The target is a MORN repeat variant from Variovorax.

Target sequence: MAESAARGPSCGASAVMSWTAYSRPTLRSHHQPSMPIDAELNIAEIPYESGAIRFRYARVMAPDRTRWIRHGLFVAYHENGTVASEGQYVDGKEDGPWRDLHPNGQPAAEGRYSAGRQVGAWRFWKPDGTQEPIADYGE

Starting antibody Fv, numbered sequentially along each chain: VH: QVQLVQSGAEVKKPGASVKVSCKAFGYSFTSYKIHWVRQAPGQGLEWVGWIYSYDGRTRYAQKFQGRVTMTRDTSISTAYMELSRLRSDDTAVYYCARSRPYPYRPLDSWGQGTMVTVSS VL: DIQMTQSPSSVSASVGDRVTIACQASQYINNFLNWYQQRPGKAPQLLIYKADILHSGVPSRFSGSGSGTDFTLTINSLQPEDFATYYCQQNYDETYTFGGGTKLEIK

Structure prediction before any mutation:
Amino acid sequence: MAESAARGPSCGASAVMSWTAYSRPTLRSHHQPSMPIDAELNIAEIPYESGAIRFRYARVMAPDRTRWIRHGLFVAYHENGTVASEGQYVDGKEDGPWRDLHPNGQPAAEGRYSAGRQVGAWRFWKPDGTQEPIADYGE
Amino acid sequence: QVQLVQSGAEVKKPGASVKVSCKAFGYSFTSYKIHWVRQAPGQGLEWVGWIYSYDGRTRYAQKFQGRVTMTRDTSISTAYMELSRLRSDDTAVYYCARSRPYPYRPLDSWGQGTMVTVSS
Amino acid sequence: DIQMTQSPSSVSASVGDRVTIACQASQYINNFLNWYQQRPGKAPQLLIYKADILHSGVPSRFSGSGSGTDFTLTINSLQPEDFATYYCQQNYDETYTFGGGTKLEIK
């Protein structure tokens, strides 16, 4: 039943973002037998078929211990190794600031989620950096 | 109003090629991927691949690697799918559909479909 | 490729019934699961994305649930316009694979 986090290959540079610069999210421990500790936080790394890292994200075990729930920092990568998407999950849904990036590293979209839904203003760009019309999703 | 308008029906012989077009209206064509999805008569939906309209990058389903080529012409907001070495089991309605490029968004608008019939 | 299995392949139901359609992925896909409705002779239309979020304009009688590998579409109090074929589709790995479909027919 338990799923263990695998360490992925290194990104090749010591300054590569590992989400430590964003500070760890508030850990929401659901159940522990004796003492809650940060060791509940588990990092999943899921590769492409090529072996390149596709996703890297924090997760916690559900209270019923039957599944992992995404909780904390999340990064998706393009197959060329650049960041494709990054943000935070809370209890399995996107929450807070979020951004998507084109394969060339330029921003593609930025905005906020609340419980998995886009909210507020979202900004979009073409791969050459040209900004597109803002979309407002309200609250 | 977002609309994807596809070229008309095609009848082809086995071994030939077909090229279907999909013209976009009402949105910024280069800000989206165009997907191609086919449906054989009486059967389900089958994803063929996508093209990112901005830079022309593609991803194809493994089944179609080597037989499909997707292109686009940004000056007329049109995507194309060409399928070569046609077989009778390529007979299907071919749809185009769009998605945002990131984060892996759904197919939120679809063309009307193009029937391609492959018969001797 | 990630394989998507839908069940049942068809279901007969009456107006007012509640119907549940299942979808299973061959591997973990988190919540990257979408549902589409295809009425006879028409192109598919988006119903639900990210497993449980209704697309704009979709009636609240539709709902989705699930994460990981097991997903469900539920239609409460069926209406005449709901008789259609429903497809699940994953977009976890930049490939977009569909389930085999579930045809919902009038009893």
């Amino acid at each position: 039943m338990a799923e263990s986090a695998a360490r992925g290959p290194s990104c090749g540079a010591s300054a590569v973002m590992s989400w430590t610069a964003y500070s760890r999210p508030t850990l929401r421990s659901h159940h522990q037998p004796s003492m809650p500790i940060d060791a509940e936080l588990n990092i999943a790394e899921i590769p492409y078929e090529s072996g390149a890292i596709r996703f890297r994200y924090a997760r916690v075990m559900a209270p019923d211990r039957t599944r992992w729930i995404r909780h904390g920092l999340f990064v998706a990568y393009h197959e060329n190794g650049t960041v494709a998407s990054e943000g935070q999950y809370v209890d399995g849904k996107e929450d807070g600031p979020w951004r998507d990036l084109h394969p060339n590293g330029q921003p593609a979209a930025e905005g906020r989620y609340s419980a998995g839904r886009q909210v507020g203003a979202w900004r979009f760009w073409k791969p050459d950096g040209t900004q597109e019309p803002i979309a407002d999703y309200g609250e | 109003q977002v609309q994807l308008v596809q070229s008309g029906a095609e009848v082809k012989k086995p071994g030939a090629s077909v090229k279907v077009s999909c013209k976009a209206f009402g949105y910024s064509f280069t800000s989206y991927k165009i997907h191609w999805v086919r449906q054989a008569p009486g059967q389900g939906l089958e994803w063929v691949g996508w093209i990112y309209s901005y830079d022309g990058r593609t991803r194809y389903a493994q089944k179609f690697q080597g037989r499909v080529t997707m292109t686009r012409d940004t000056s007329i907001s049109t995507a194309y799918m060409e399928l070569s070495r046609l077989r009778s089991d390529d007979t299907a309605v071919y749809y185009c559909a769009r998605s945002r490029p990131y984060p892996y968004r759904p197919l939120d608008s679809w063309g009307q479909g193009t029937m391609v019939t492959v018969s001797s | 490729d990630i394989q998507m299995t839908q069940s049942p392949s068809s279901v007969s139901a009456s107006v007012g019934d509640r119907v549940t359609i299942a979808c299973q992925a061959s591997q973990y896909i988190n919540n990257f699961l979408n549902w589409y409705q295809q009425r006879p002779g028409k192109a598919p239309q988006l119903l639900i994305y990210k497993a449980d979020i209704l697309h704009s304009g979709v009636p609240s009688r539709f709902s989705g649930s699930g994460s990981g590998t097991d997903f469900t579409l539920t239609i409460n109090s069926l209406q005449p316009e709901d008789f259609a074929t429903y497809y699940c589709q994953q977009n976890y790995d930049e490939t977009y694979t569909f389930g085999g479909g579930t045809k919902l027919e009038i009893k």

Every structure and binding outcome here is a computer prediction, and none is a measurement.

What happens if two acidic residues in CDR-L3 turn aromatic, with light-chain Asp93→Trp and Glu94→Trp? The modelled interaction gets weaker than that of the starting design. Negative charges give way to bulky rings, but neither antibody is placed reliably on the target, so no particular contact can be blamed. The starting design stays.

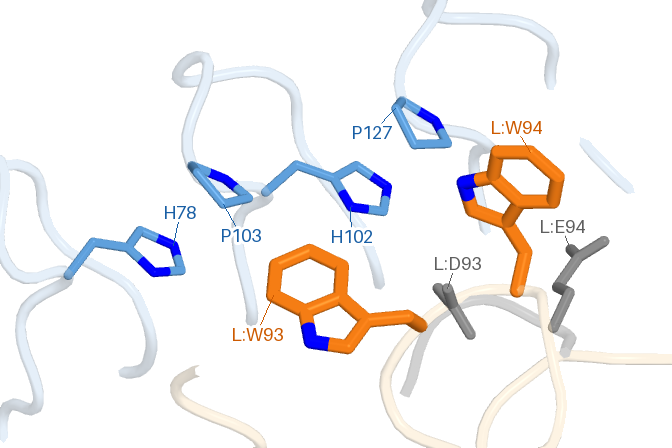
Light-chain Asp93→Trp and Glu94→Trp near target His78, His102, Pro103 and Pro127, with the old binder laid onto the new pose, old side chains gray, new ones orange and target residues blue. Throughout, dashed lines are the polar contacts of just the one model drawn; only those that persist from model to model count as bonds in the text.

And light-chain Asp93→Trp on its own? This too is expected to hurt. Tryptophan at this position is therefore unfavorable even with the neighboring glutamate intact, although without a dependable binding pose the reason remains open.

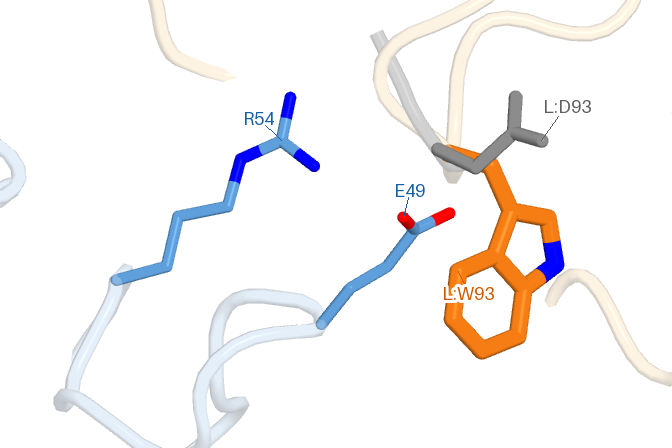
Light-chain Asp93→Trp near target Glu49 and Arg54, with the old binder laid onto the new pose.

What about reversing a charge in CDR-L2, with light-chain Asp52→Lys? Again the modelled interaction weakens, and the antibody's placement is still uncertain. Perhaps the position prefers a negative side chain to a positive one. The starting sequence remains the best design so far.

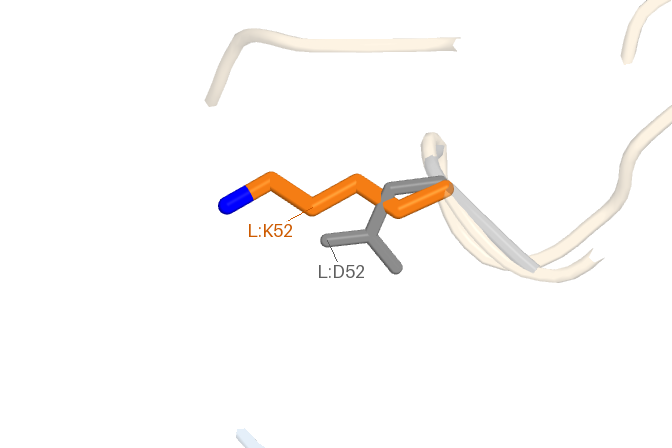
Light-chain Asp52→Lys, with the old binder laid onto the new pose and no target residue near enough to draw.

How does heavy-chain Pro103→Glu fare in CDR-H3? The modelled interaction is essentially unchanged. Trading a rigid ring for a flexible, charged side chain is a substantial chemical change, yet the antibody still finds no clear position on the target. The proline is kept.

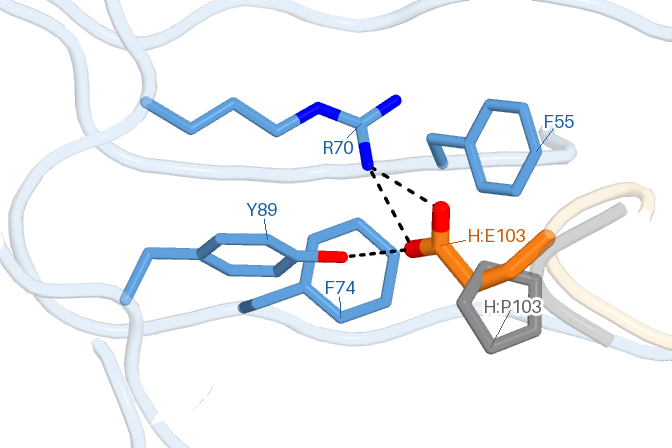
Heavy-chain Pro103→Glu near target Phe55, Arg70, Phe74 and Tyr89, with the old binder laid onto the new pose.

What does light-chain Asn31→Tyr do in CDR-L1? It is expected to help. The complex now has a definite arrangement, in which the tyrosine rests against target Lys93 and hydrogen-bonds to target Glu94. Tyrosine plausibly suits this spot because its ring can cover the hydrocarbon part of a lysine while its hydroxyl reaches farther than asparagine's amide. This becomes the best design so far.

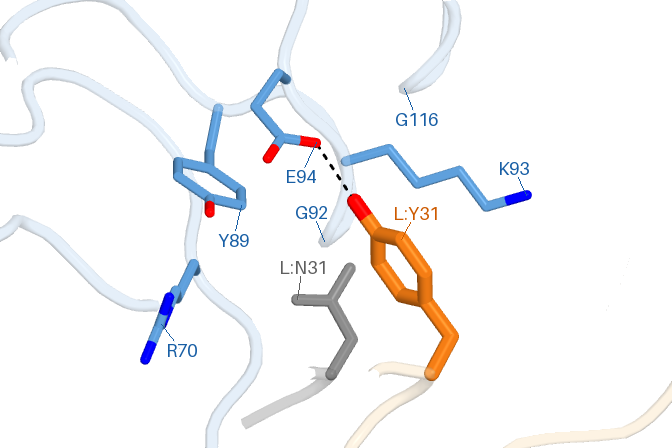
Light-chain Asn31→Tyr beside target Gly92, Lys93 and Glu94.

What follows from light-chain Lys50→His in CDR-L2? The modelled interaction gets much weaker. The lysine forms a salt bridge with target Glu94 and a hydrogen bond to the backbone of target Gly116; with histidine, the whole pose becomes uncertain again. Being shorter and mostly uncharged, histidine probably cannot serve those partners as lysine does. Lysine stays.

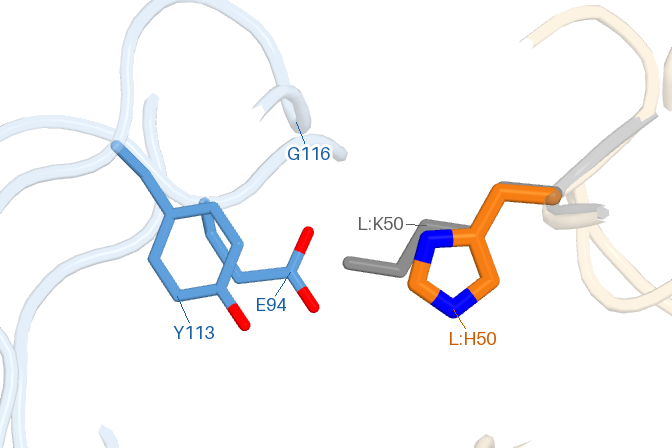
Light-chain Lys50→His near target Glu94, Tyr113 and Gly116, with the variant laid onto the earlier design's pose.

What if an aromatic residue in CDR-H2 becomes aliphatic, with heavy-chain Tyr52→Leu? The result is a stronger modelled interaction. Both side chains lie against target Pro103, whose nonpolar ring can pair with either kind of surface, so the contacts do not explain the preference. Leucine is carried forward alongside light-chain Tyr31.

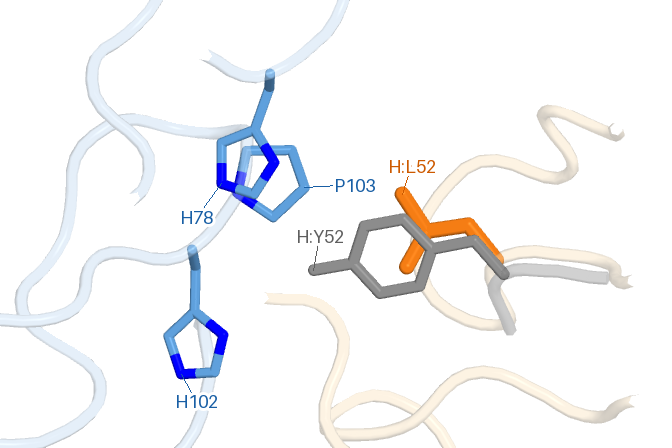
Heavy-chain Tyr52→Leu beside target His78, His102 and Pro103.

Back in CDR-L1, what is the effect of light-chain Asn30→Glu? The modelled interaction gets stronger. Asparagine hydrogen-bonds to the backbone of target Gly92, whereas glutamate lies along target Arg70 and forms a salt bridge with it. Heavy-chain Tyr104 and light-chain Phe32 also gain packing against that arginine, which suggests that the charge pair holds it where aromatic rings can gather around it. The replacement joins the best design so far.

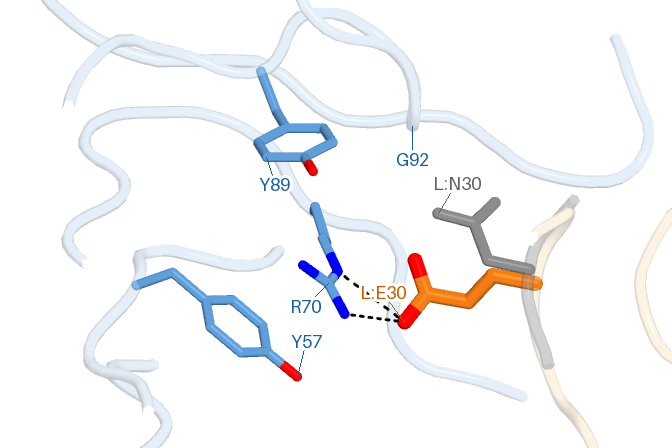
Light-chain Asn30→Glu beside target Tyr57, Arg70, Tyr89 and Gly92.

What should we expect of heavy-chain Pro101→Ala in CDR-H3? It is expected to hurt badly. The proline only grazes target His78, and alanine makes no lasting contact. Elsewhere, heavy-chain Leu52 comes off target Pro103, while heavy-chain Arg57 and Arg105 gain salt bridges to target Glu79 and Asp100, respectively. Proline restricts the backbone, so its value may lie in shaping the loop. It is retained.

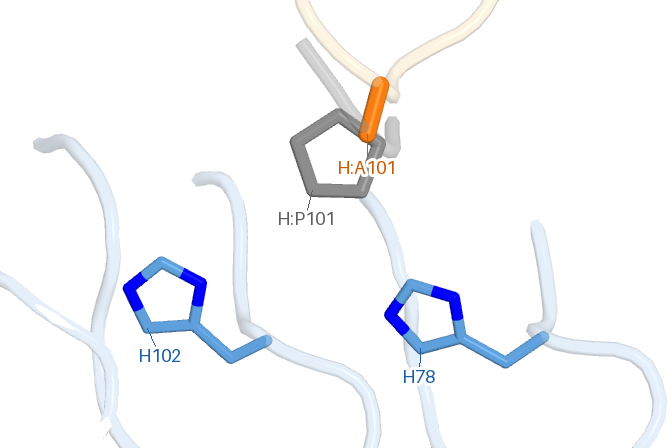
Heavy-chain Pro101→Ala near target His78 and His102.

How do heavy-chain Thr30→Met in CDR-H1 and Tyr104→Glu in CDR-H3 act together? They leave the modelled interaction far weaker. Methionine settles against target Pro127, which threonine only brushes. Glutamate keeps the tyrosine's contact with target Phe55, but exchanges its packing and hydrogen bond with target Arg70 for a salt bridge.

The antibody also shifts. Despite new contacts, including a salt bridge from heavy-chain Arg100 to target Asp100, heavy-chain Ser28, Leu52 and Tyr54 lose their respective packing against target Lys126, Pro103 and Asn104. Losing the ring may be costly, but the two replacements cannot be judged separately, and neither is kept.

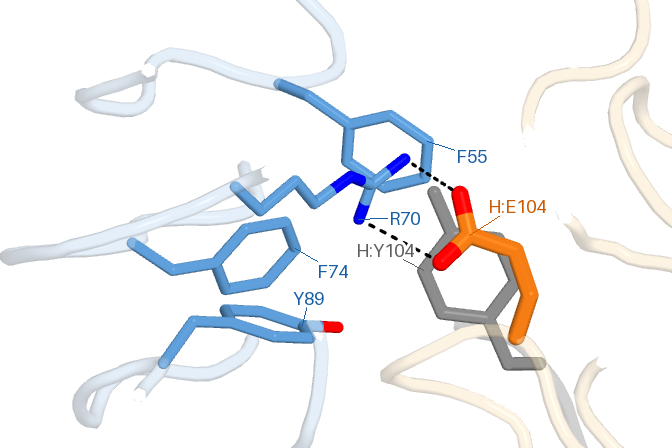
Heavy-chain Tyr104→Glu beside target Phe55, Arg70, Phe74 and Tyr89.

Where does heavy-chain Arg59→Trp in CDR-H2 lead? To a much weaker modelled interaction. Arginine forms a salt bridge with target Glu49, while tryptophan touches that residue without balancing its charge, a likely source of the loss. Heavy-chain Leu52 again leaves target Pro103, and the salt bridges gained by heavy-chain Arg57 and Arg105 again fail to compensate. The best design so far stands.

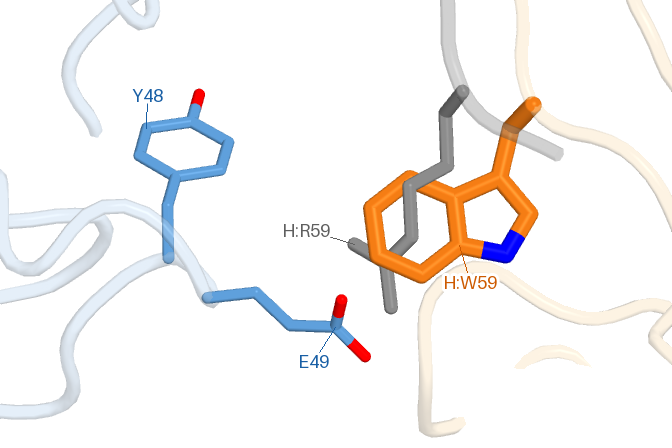
Heavy-chain Arg59→Trp beside target Tyr48 and Glu49.

What if heavy-chain Leu52→Tyr restores the earlier residue while light-chain Thr95→Pro alters CDR-L3? The pair is expected to help. Tyrosine meets target Pro103 as leucine does, and neither residue at light-chain position 95 holds a steady contact, but the antibody repositions. Heavy-chain Arg57 and Arg105 gain salt bridges to target Glu79 and Asp100, and heavy-chain Tyr102 gains a hydrogen bond to the backbone of target Leu101. Packing is lost between heavy-chain Tyr54 and target Asn104, and between light-chain Glu94 and target Arg54.

The proline might act indirectly by stiffening its loop, but it is not tested alone, so the credit belongs to the pair. Both replacements enter the best design so far.

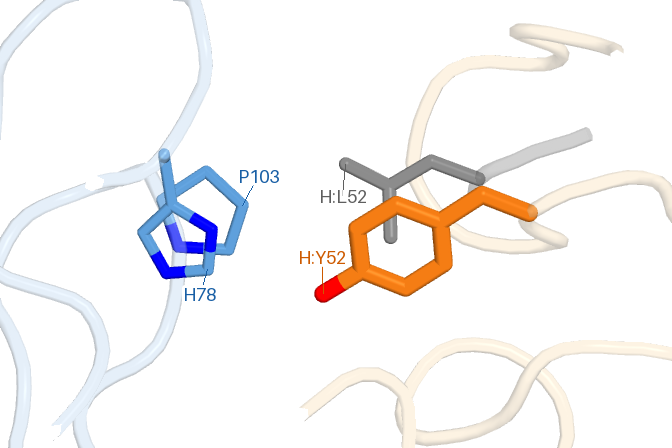
Heavy-chain Leu52→Tyr beside target His78 and Pro103.

What comes of combining heavy-chain Arg57→Asn in CDR-H2 with Tyr102→Leu in CDR-H3? The modelled interaction weakens sharply. Asparagine offers target Glu79 a hydrogen bond in place of arginine's packing and salt bridge. Leucine still touches target Ala84 and Asp100, but loses both the packing and the backbone hydrogen bond at target Leu101. Either shorter side chain could be responsible, and both are set aside.

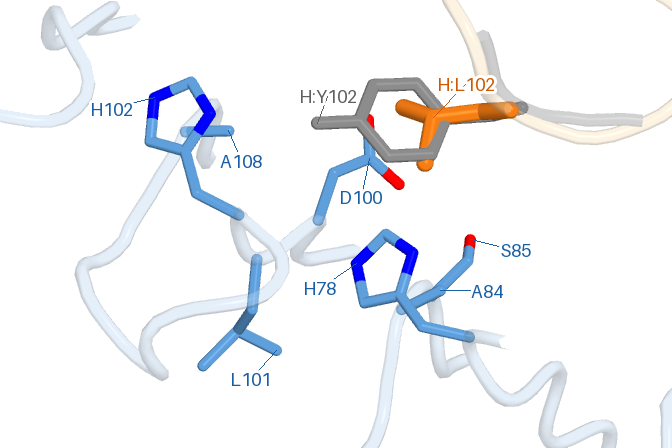
Heavy-chain Tyr102→Leu beside target Ala84, Asp100 and Leu101.

How does the complex respond to heavy-chain Tyr102→Pro together with Tyr104→Gly? This design is expected to hurt binding greatly. Proline sits against target Ser85 and Asp100, giving up the tyrosine's contacts with target Ala84 and Leu101. Glycine has no side chain to replace the packing and hydrogen bond at target Arg70. CDR-H3 thus appears to lose its hold on separate patches of the target, and the tyrosines stay.

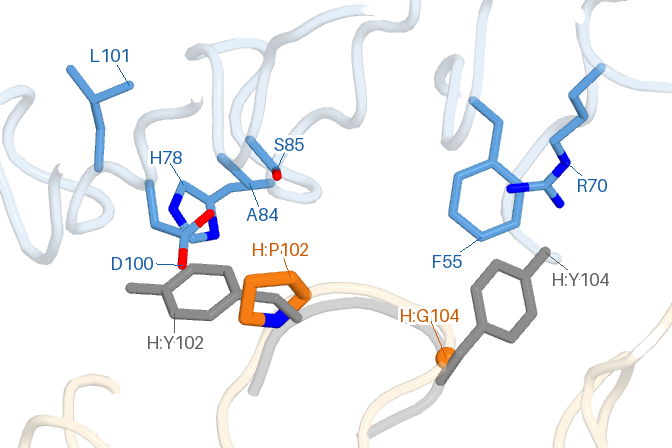
Heavy-chain Tyr102→Pro and Tyr104→Gly near target Arg70, Ala84, Ser85, Asp100 and Leu101.

And heavy-chain Tyr102→Pro by itself? The modelled interaction gets weaker than in the best design so far, though less drastically than with the pair. Proline again touches target Ser85 and Asp100 and misses Ala84 and Leu101, while heavy-chain Tyr54 regains contact with target Asn104. The comparison suggests that heavy-chain Tyr102 matters in itself and that removing Tyr104 adds a further penalty. The replacement is dropped.

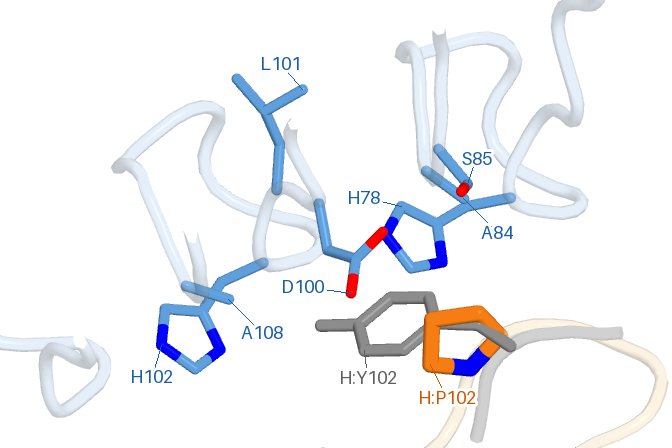
Heavy-chain Tyr102→Pro beside target Ala84, Ser85, Asp100 and Leu101.

The best design overall carries light-chain Asn30→Glu, Asn31→Tyr and Thr95→Pro, with the heavy chain back at its starting sequence. Its modelled interaction is far stronger than that of the starting design, and its interface is predicted with confidence.

Its sequence is: VH: QVQLVQSGAEVKKPGASVKVSCKAFGYSFTSYKIHWVRQAPGQGLEWVGWIYSYDGRTRYAQKFQGRVTMTRDTSISTAYMELSRLRSDDTAVYYCARSRPYPYRPLDSWGQGTMVTVSS VL: DIQMTQSPSSVSASVGDRVTIACQASQYIEYFLNWYQQRPGKAPQLLIYKADILHSGVPSRFSGSGSGTDFTLTINSLQPEDFATYYCQQNYDEPYTFGGGTKLEIK

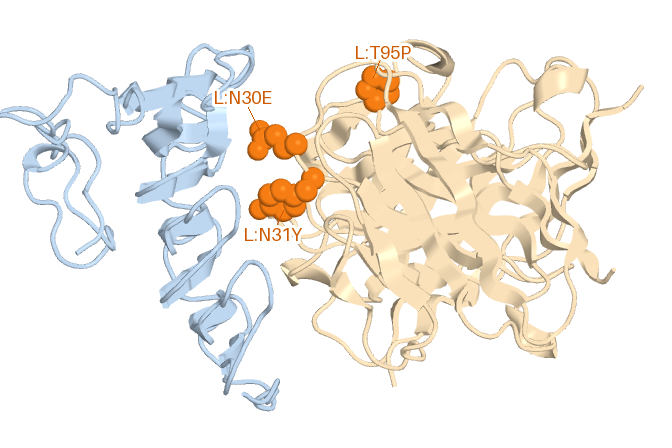
The whole final complex, with the target pale blue, the binder pale orange and the side chains that differ from the start as orange spheres.

So what does this target want from a binder? On the light chain, the predictions favor complementary charges with aromatic rings beside them. Light-chain Glu30 and Phe32 engage target Arg70, and light-chain Tyr31 covers target Gly92 and Lys93. Light-chain Lys50 pairs with target Glu94, and light-chain Asp52 with target Lys93, which may explain why reversing that aspartate's charge is expected to hurt.

On the heavy chain, they favor tyrosines that both pack and hydrogen-bond: position 102 against target Ala84, Asp100 and Leu101, and position 104 against target Arg70. Heavy-chain Arg57 and Arg105 supply positive charge for target Glu79 and Asp100, while heavy-chain Tyr52 and Tyr54 offer rings to target Pro103. Prolines at heavy-chain 101 and, less certainly, light-chain 95 seem useful for loop shape.

The predictions argue against tryptophan at light-chain 93 or heavy-chain 59, histidine at light-chain 50, alanine at heavy-chain 101 and smaller residues in place of the CDR-H3 tyrosines. They also caution against judging a design by its new salt bridges, which here accompany predicted losses as well as gains.